# Mutating a minibinder against a Roseobacteraceae response regulatory domain-containing protein

Target sequence: MTIKILHLDDDPDILEIGRMALELNGVFDILQCMSGSEAVEAAKSFRPHVMLLDMMLPGTTGISVVEDLRRVPGLSQTPVIFMTARVQKDEVEKLMESGAAGVIPKPFDPVTLGGTILDILDQTAGEDTLAQAAGPS

Starting binder: MSLFKKLMEGNKPAYEEFRDLYSKYNAKTKESAIKFLAELFGNEEIYEKLRKMSEKELIRFAGKMFRKLEEFIIRYLNQ

Predicted structure:
């Protein structure tokens, strides 16, 4: 079973480096987008298991794109991992409080990127009951 | 801090070190590709992953990584 990743970054070099890094694991199916609108549209049919989103996008932010993605039917609970150069503790805490499954600092390590994503997904799967209970009451 | 991370952060001395590294190892064999990548990423986990890769995979990965980072460096220097 492959894990479907929607990967959003406006830099084509970062996208290619990310694809190369994720291919080392051999367990991912990767759809890459360069804009938030492209990502929202693609997510409707791709149905990702995890969304890997750059925080710094032209004219918007990763947080705004998440708001749009979570309005797509079936994606409201899909794990979101932000990639950001701003990793001060309070900023990371705000992202986690907003419901992010994890935060990966930029620049990322191509050797460990896929493993980090898998670790985050394992921890999120162990917390599914709590996250679902917080959503529906 | 790894040479890869220094490059991605725009560390100018790292750009010269990177070009010297690829010239030194050339990455045309399994052994030289491993040496190039291990020094570039500076991460102990990478040795185990690299040793499991075929020679064809390693040479392809090292070449693609070099090309992408070289393109990144050229774009940065032209700003």
């Amino acid at each position: 079973m492959t894990i479907k990743i929607l990967h959003l970054d406006d830099d084509p070099d970062i996208l290619e480096i990310g694809r190369m890094a994720l291919e080392l694991n051999g367990v991912f199916d990767i759809l890459q987008c360069m804009s938030g609108s492209e990502a929202v549209e693609a997510a409707k049919s791709f149905r990702p298991h995890v969304m890997l989103l750059d925080m710094m996008l032209p004219g918007t932010t990763g947080i705004s794109v998440v708001e749009d993605l979570r309005r797509v039917p079936g994606l409201s609970q899909t794990p979101v991992i932000f990639m950001t150069a701003r990793v001060q503790k309070d900023e990371v805490e705000k992202l986690m409080e907003s419901g992010a499954a994890g935060v990966i600092p930029k620049p990322f390590d191509p050797v460990t990127l896929g493993g980090t994503i898998l670790d985050i997904l394992d921890q999120t799967a162990g917390e599914d009951t709590l996250a679902q209970a917080a959503g529906p009451s | 801090m790894s040479l890869f991370k220094k490059l991605m952060e725009g560390n100018k001395p790292a750009y010269e070190e990177f070009r010297d590294l690829y010239s030194k190892y050339n990455a045309k064999t399994k052994e030289s590709a491993i040496k190039f990548l291990a020094e570039l990423f500076g991460n102990e986990e990478i040795y185990e992953k690299l040793r499991k890769m075929s020679e064809k995979e390693l040479i392809r990965f090292a070449g693609k990584m070099f090309r992408k980072l070289e393109e990144f460096i050229i774009r940065y220097l032209n700003q």

All structures and binding outcomes here are computed predictions, with no measurements behind them.

## Round 1: K64R

Binder K64, in helix 5, rests against target M20. The mutation is predicted to help binding and becomes the baseline. R64 keeps the M20 contact and adds a salt bridge to target E23, probably because arginine's longer side chain reaches that carboxylate more easily.

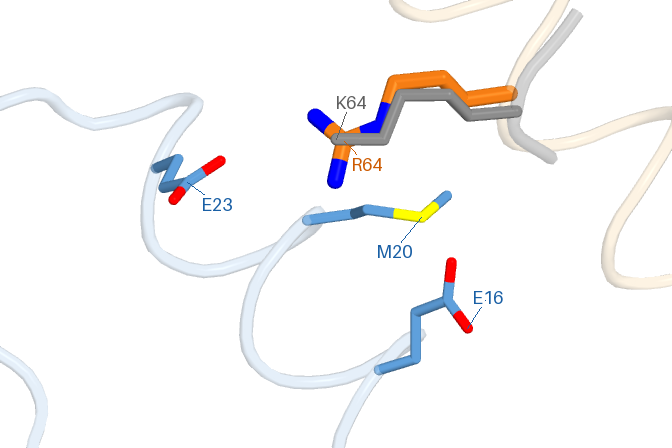
K64R near target E16, M20 and E23, with the old side chain gray, the new one orange and target residues blue. The close-ups each come from a single predicted structure, whose polar contacts are dashed; a bond that most other predictions lack is treated as absent in the text.

## Round 2: K5Y+I46V

Binder K5 (helix 1) touches target P107, and I46 (helix 4) touches target V111. With these mutations, the target is expected to find the binder a looser partner, so the baseline stays. Both replacements keep their contacts, while binder F72 loses target D13. The shorter valine may fill less space, but neither mutation is isolated.

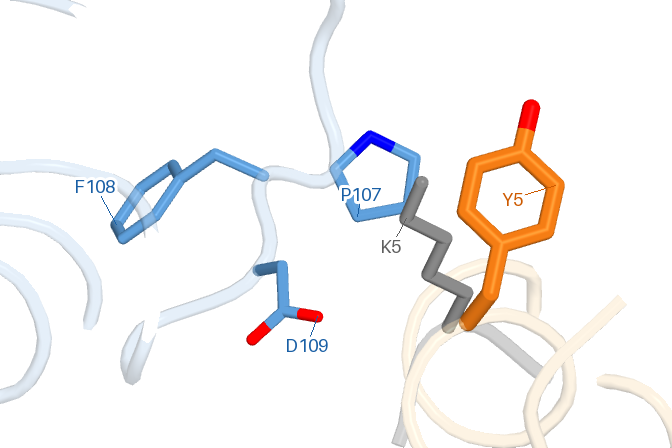
K5Y beside target P107, F108 and D109.

## Round 3: M65L

Binder M65, in helix 5, lies against target M20. The modelled interface after M65L is less stable, and methionine stays. L65 still meets M20, so the contacts do not explain the loss; branched leucine may fit less well than flexible methionine in this setting.

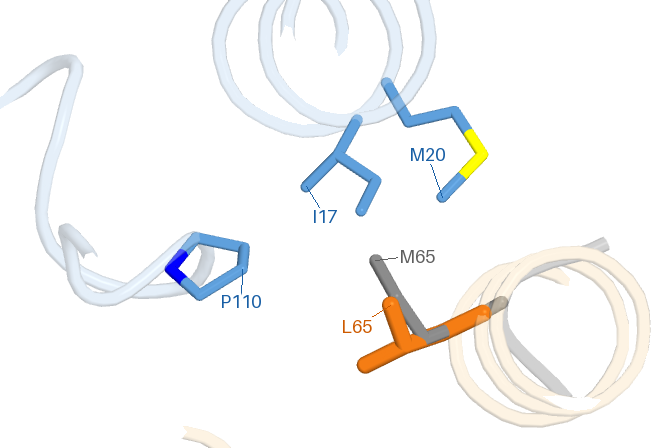
M65L with target I17, M20 and P110.

## Round 4: K5Q+R64Y+F72E

Binder K5 touches target P107, R64 meets target M20 and E23, and F72 (helix 5) rests on target D13. The combination is predicted to hurt binding badly and is dropped. No reliable bound arrangement emerges. Tyrosine cannot form the E23 salt bridge, and E72 would put a negative charge near D13; either could contribute.

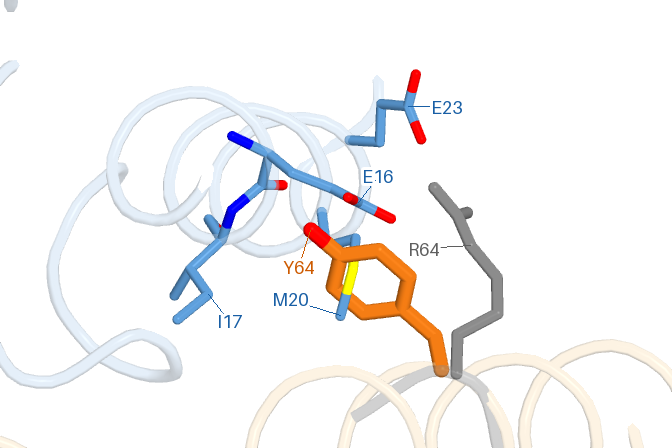
R64Y overlaid on the baseline pose, with target E16, I17, M20 and E23.

## Round 5: K5D+K68M+L69N

Binder K5 touches target P107. In helix 5, K68 lies against target D13, E16 and I17, forming salt bridges with the acids, while L69 grazes I17. The target is expected to find this variant a far looser partner, and it is discarded. Its placement is uncertain. Losing K68's charge is a plausible cause, though the other mutations may share the blame.

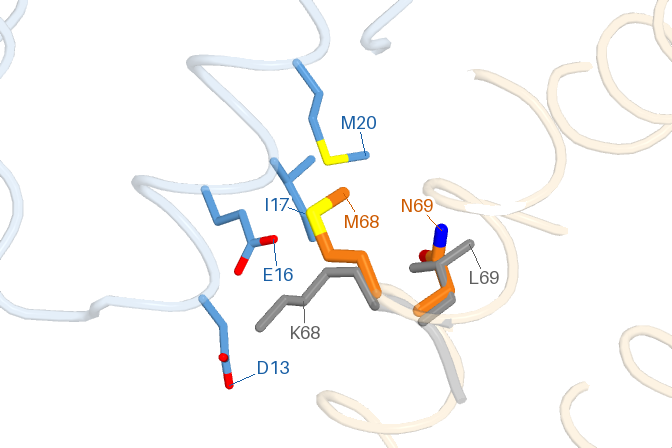
K68M+L69N overlaid on the baseline pose, with target D13, E16, I17 and M20.

## Round 6: K5E+E9G+R75H

Binder K5 and E9 (helix 1) both touch target P107, and R75 (helix 5) forms a salt bridge with target D13. The computed interface is less stable, so the baseline holds. E5 and G9 make no lasting contact, and H75 only brushes D13. Shorter, mostly neutral histidine is probably a poor substitute for arginine, and glycine may also loosen helix 1.

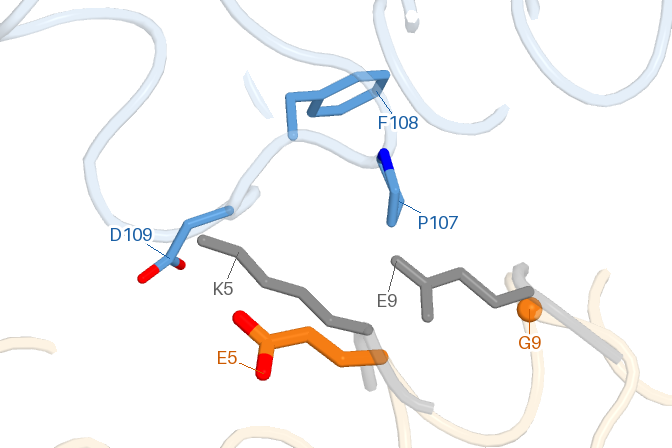
K5E+E9G near target P107, F108 and D109.

## Round 7: E9F+M65L+I74L

Binder E9 touches target P107 and M65 touches target M20, while I74 (helix 5) has no regular partner on the target. The set is predicted to hurt binding and is not kept. F9 and L65 retain those contacts, and L74 gains none. M65L may be responsible, given round 3.

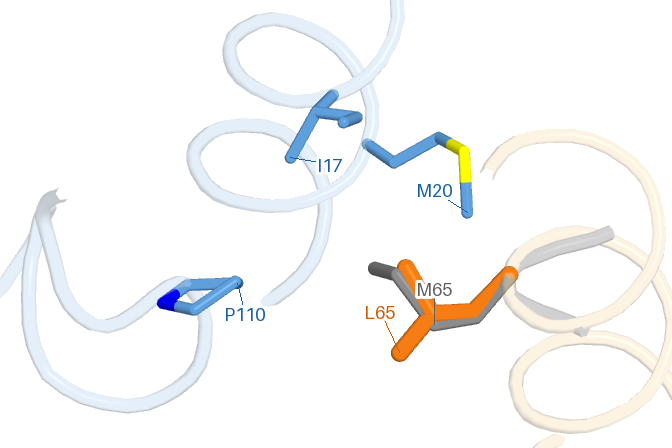
M65L near target I17, M20 and P110.

## Round 8: L69W

Binder L69 makes only glancing contact with target I17. With tryptophan here, the target is expected to find the binder a much looser partner, so leucine stays. W69 presses against target I14, I17, P107 and F108 and hydrogen bonds to the F108 backbone. However, the binder shifts: its F4 trades I17 and P110 for P107, F108 and D109, and its M8 loses I17. The bulky ring seems to gain contacts by displacing a better overall fit.

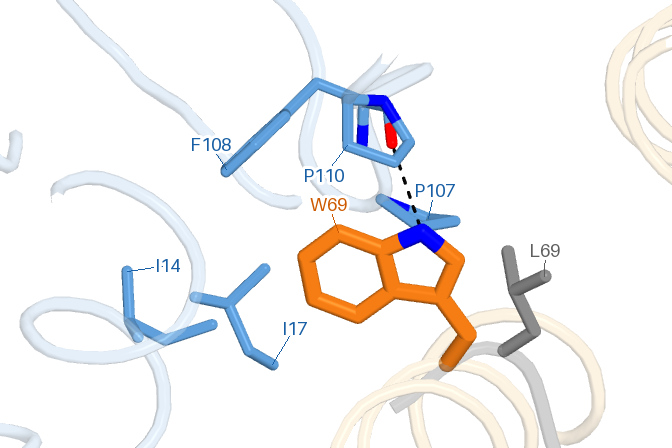
L69W with target I14, I17, P107, F108 and P110, the old binder overlaid on the new pose.

## Round 9: F4Y+M65L+F72I

Binder F4 (helix 1) sits against target I17 and P110, M65 against M20, and F72 against D13. The modelled interface is more stable, and all three mutations enter the baseline.

Y4 keeps P110 and hydrogen bonds to the target's F108 backbone. I72 retains D13, while L65 only skims M20. Elsewhere, binder L50 and F61 gain target V111, F41 gains D109, and E9 loses P107. The tyrosine hydroxyl is an appealing explanation but is never tested alone. M65L, unfavorable by itself earlier, is at least tolerated in this combination.

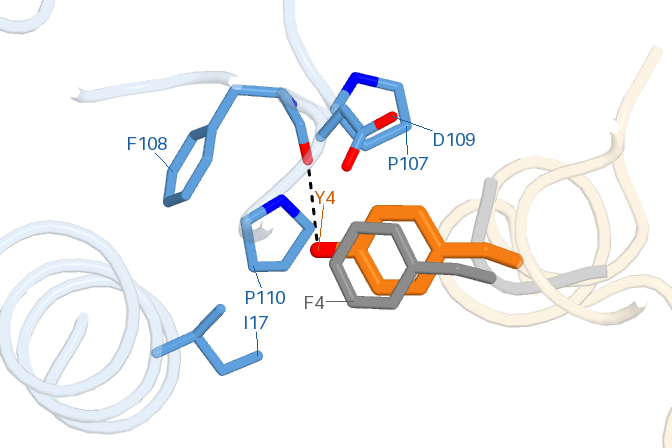
F4Y among target I17, P107, F108, D109 and P110.

## Round 10: E57K

Binder E57, in helix 5, has no consistent target contact. The mutation is predicted to help binding and is carried forward. K57 lies against target L24 and hydrogen bonds to its backbone, while binder F61 gains target P110. Lysine can donate a hydrogen bond to a carbonyl, which glutamate cannot, and its charge probably suits nearby target E23.

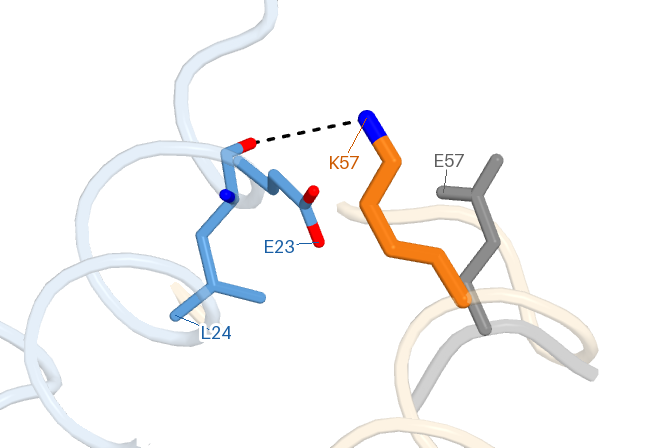
E57K beside target E23 and L24.

## Round 11: K57H

Binder K57 contacts target L24 through packing and a backbone hydrogen bond. With histidine instead, the target is expected to find the binder a looser partner, so lysine remains. H57 loses both interactions, suggesting that this position needs lysine's reach, its charge or both.

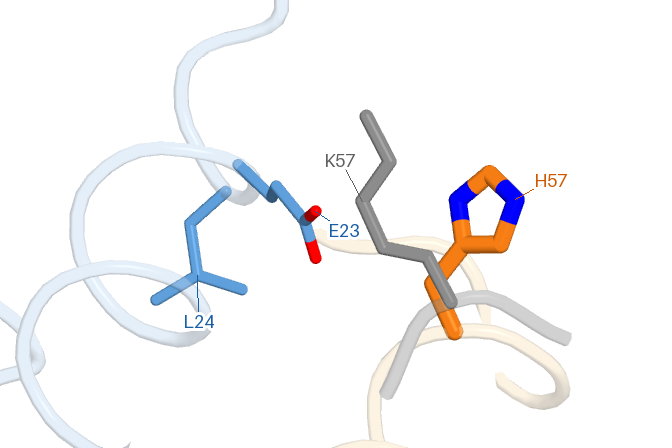
K57H beside target E23 and L24.

## Round 12: F61L+K68R+R75H

Binder F61 (helix 5) spans target M20, L24, P110 and V111. K68 touches target I17 and M20 and pairs with D13 and E16, while R75 pairs with D13. The computed interface is far less stable, and the variant is dropped. It has no dependable pose. Shrinking the central aromatic and removing R75's charge are plausible causes; K68R preserves charge, but its own effect is unknown.

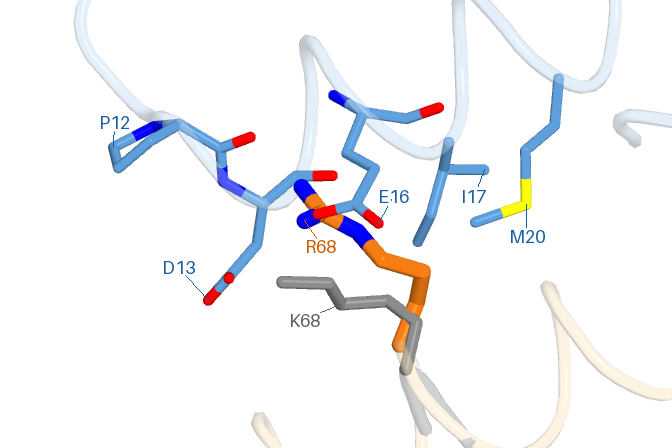
K68R overlaid on the baseline pose, with target D13, E16, I17 and M20.

## Round 13: F18L+F41L

Binder F18 (helix 2) makes no sustained target contact, and F41 (helix 3) touches target D109, P110 and V111. The pair is predicted to help binding and joins the baseline.

L41 keeps P110 and V111, and L18 stays out of contact. Binder N43 now hydrogen bonds to target D109 and K49 to the V111 backbone, although binder E71 comes near the like-charged target E16. Smaller side chains may let the binder settle against this target loop, but the credit cannot be divided.

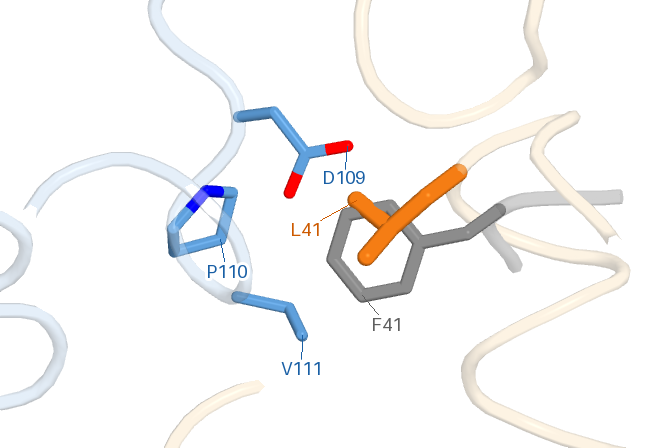
F41L with target D109, P110 and V111.

## Round 14: K49E+M53I

Binder K49 (helix 4) hydrogen bonds to the target's V111 backbone, and M53, in a loop, touches target L24. The target is expected to find this an essentially unchanged partner, and the baseline stays. I53 keeps L24, E49 only brushes target V111 and T112, and binder N43 loses its bond to D109. The lost hydrogen bonds apparently matter little here.

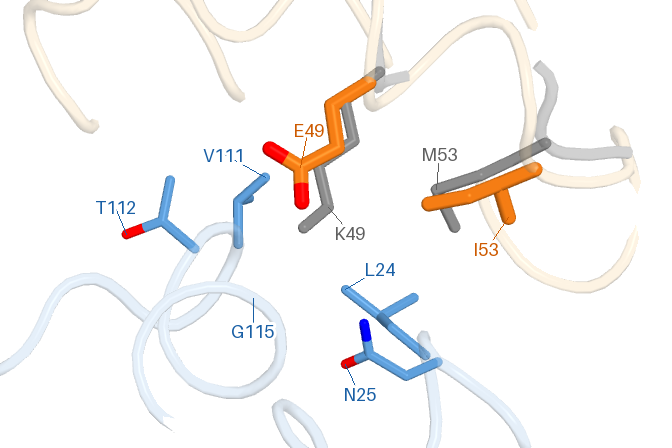
K49E+M53I near target L24, V111 and T112.

## Round 15: M53I+S54P+K56E

Binder M53 touches target L24, while S54 (same loop) and K56 (helix 5) have no persistent target contacts. The modelled interface is about as stable as before, so nothing is adopted. I53 again meets L24, and P54 and E56 remain uninvolved. Binder K57 gains a hydrogen bond to the target's E23 backbone as K49 loses its bond to V111, perhaps an even trade.

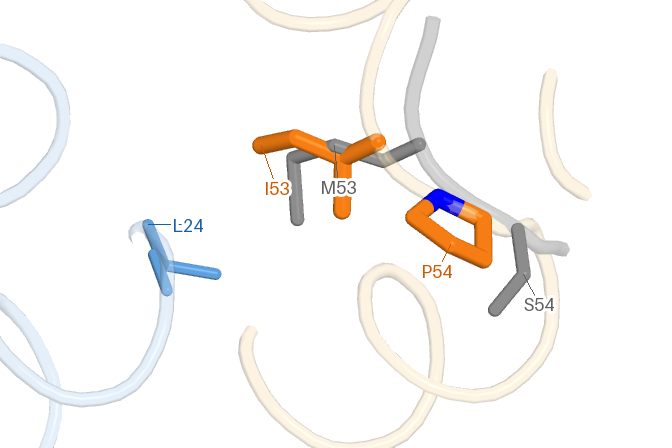
M53I+S54P near target L24.

## Round 16: E9F

In this baseline, binder E9 no longer holds a target contact. The mutation is predicted to make little difference to binding and is not kept. F9 reaches target P107, but that probably peripheral contact seems to add little.

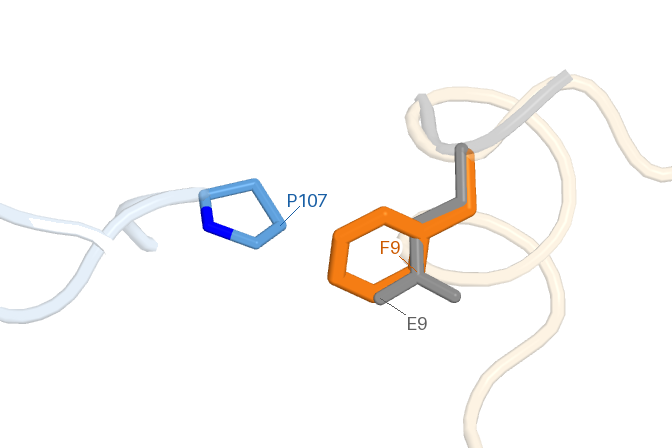
E9F beside target P107.

## The final design

The best design comes from round 13 and carries F4Y+F18L+F41L+E57K+R64's parent mutation K64R together with M65L+F72I. It is predicted to bind far better than the starting binder, with a confidently modelled interface.

Final binder: MSLYKKLMEGNKPAYEELRDLYSKYNAKTKESAIKFLAELLGNEEIYEKLRKMSEKKLIRFAGRLFRKLEEIIIRYLNQ

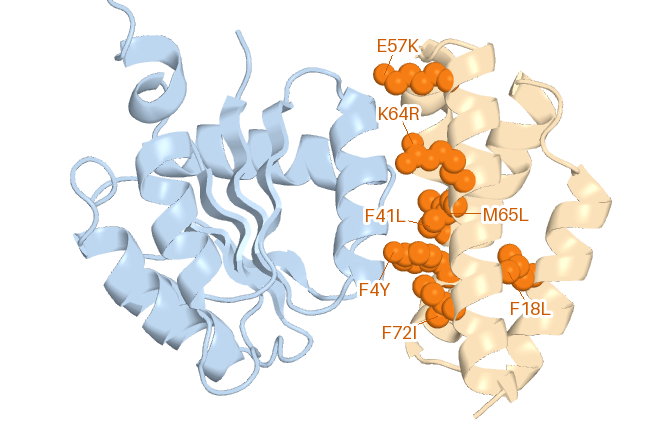
The final complex, with the target pale blue, the binder pale orange and side chains that differ from the start as orange spheres.

## What this target wants

The predictions favor nonpolar packing over target I17, M20, L24, P107, P110 and V111. Binder F61 spans the middle, supported by M8, L41, I46, L50 and L65, with methionine or isoleucine at position 53. At the edges, they favor side chains that reach the target backbone: K57 at L24 and, less certainly, Y4 at F108.

They also favor long, positive side chains along binder helix 5, facing the target's acids: R64 for E23, K68 for D13 and E16, and R75 for D13. Only the benefit of R64 is isolated, but every variant removing one of these charges fares worse.

The models argue against tryptophan at binder position 69 and histidine at 57. They also suggest caution in shrinking F61 or replacing K5, although those changes occur only in combinations. An added contact seems worthwhile only when the rest of the binder stays well seated.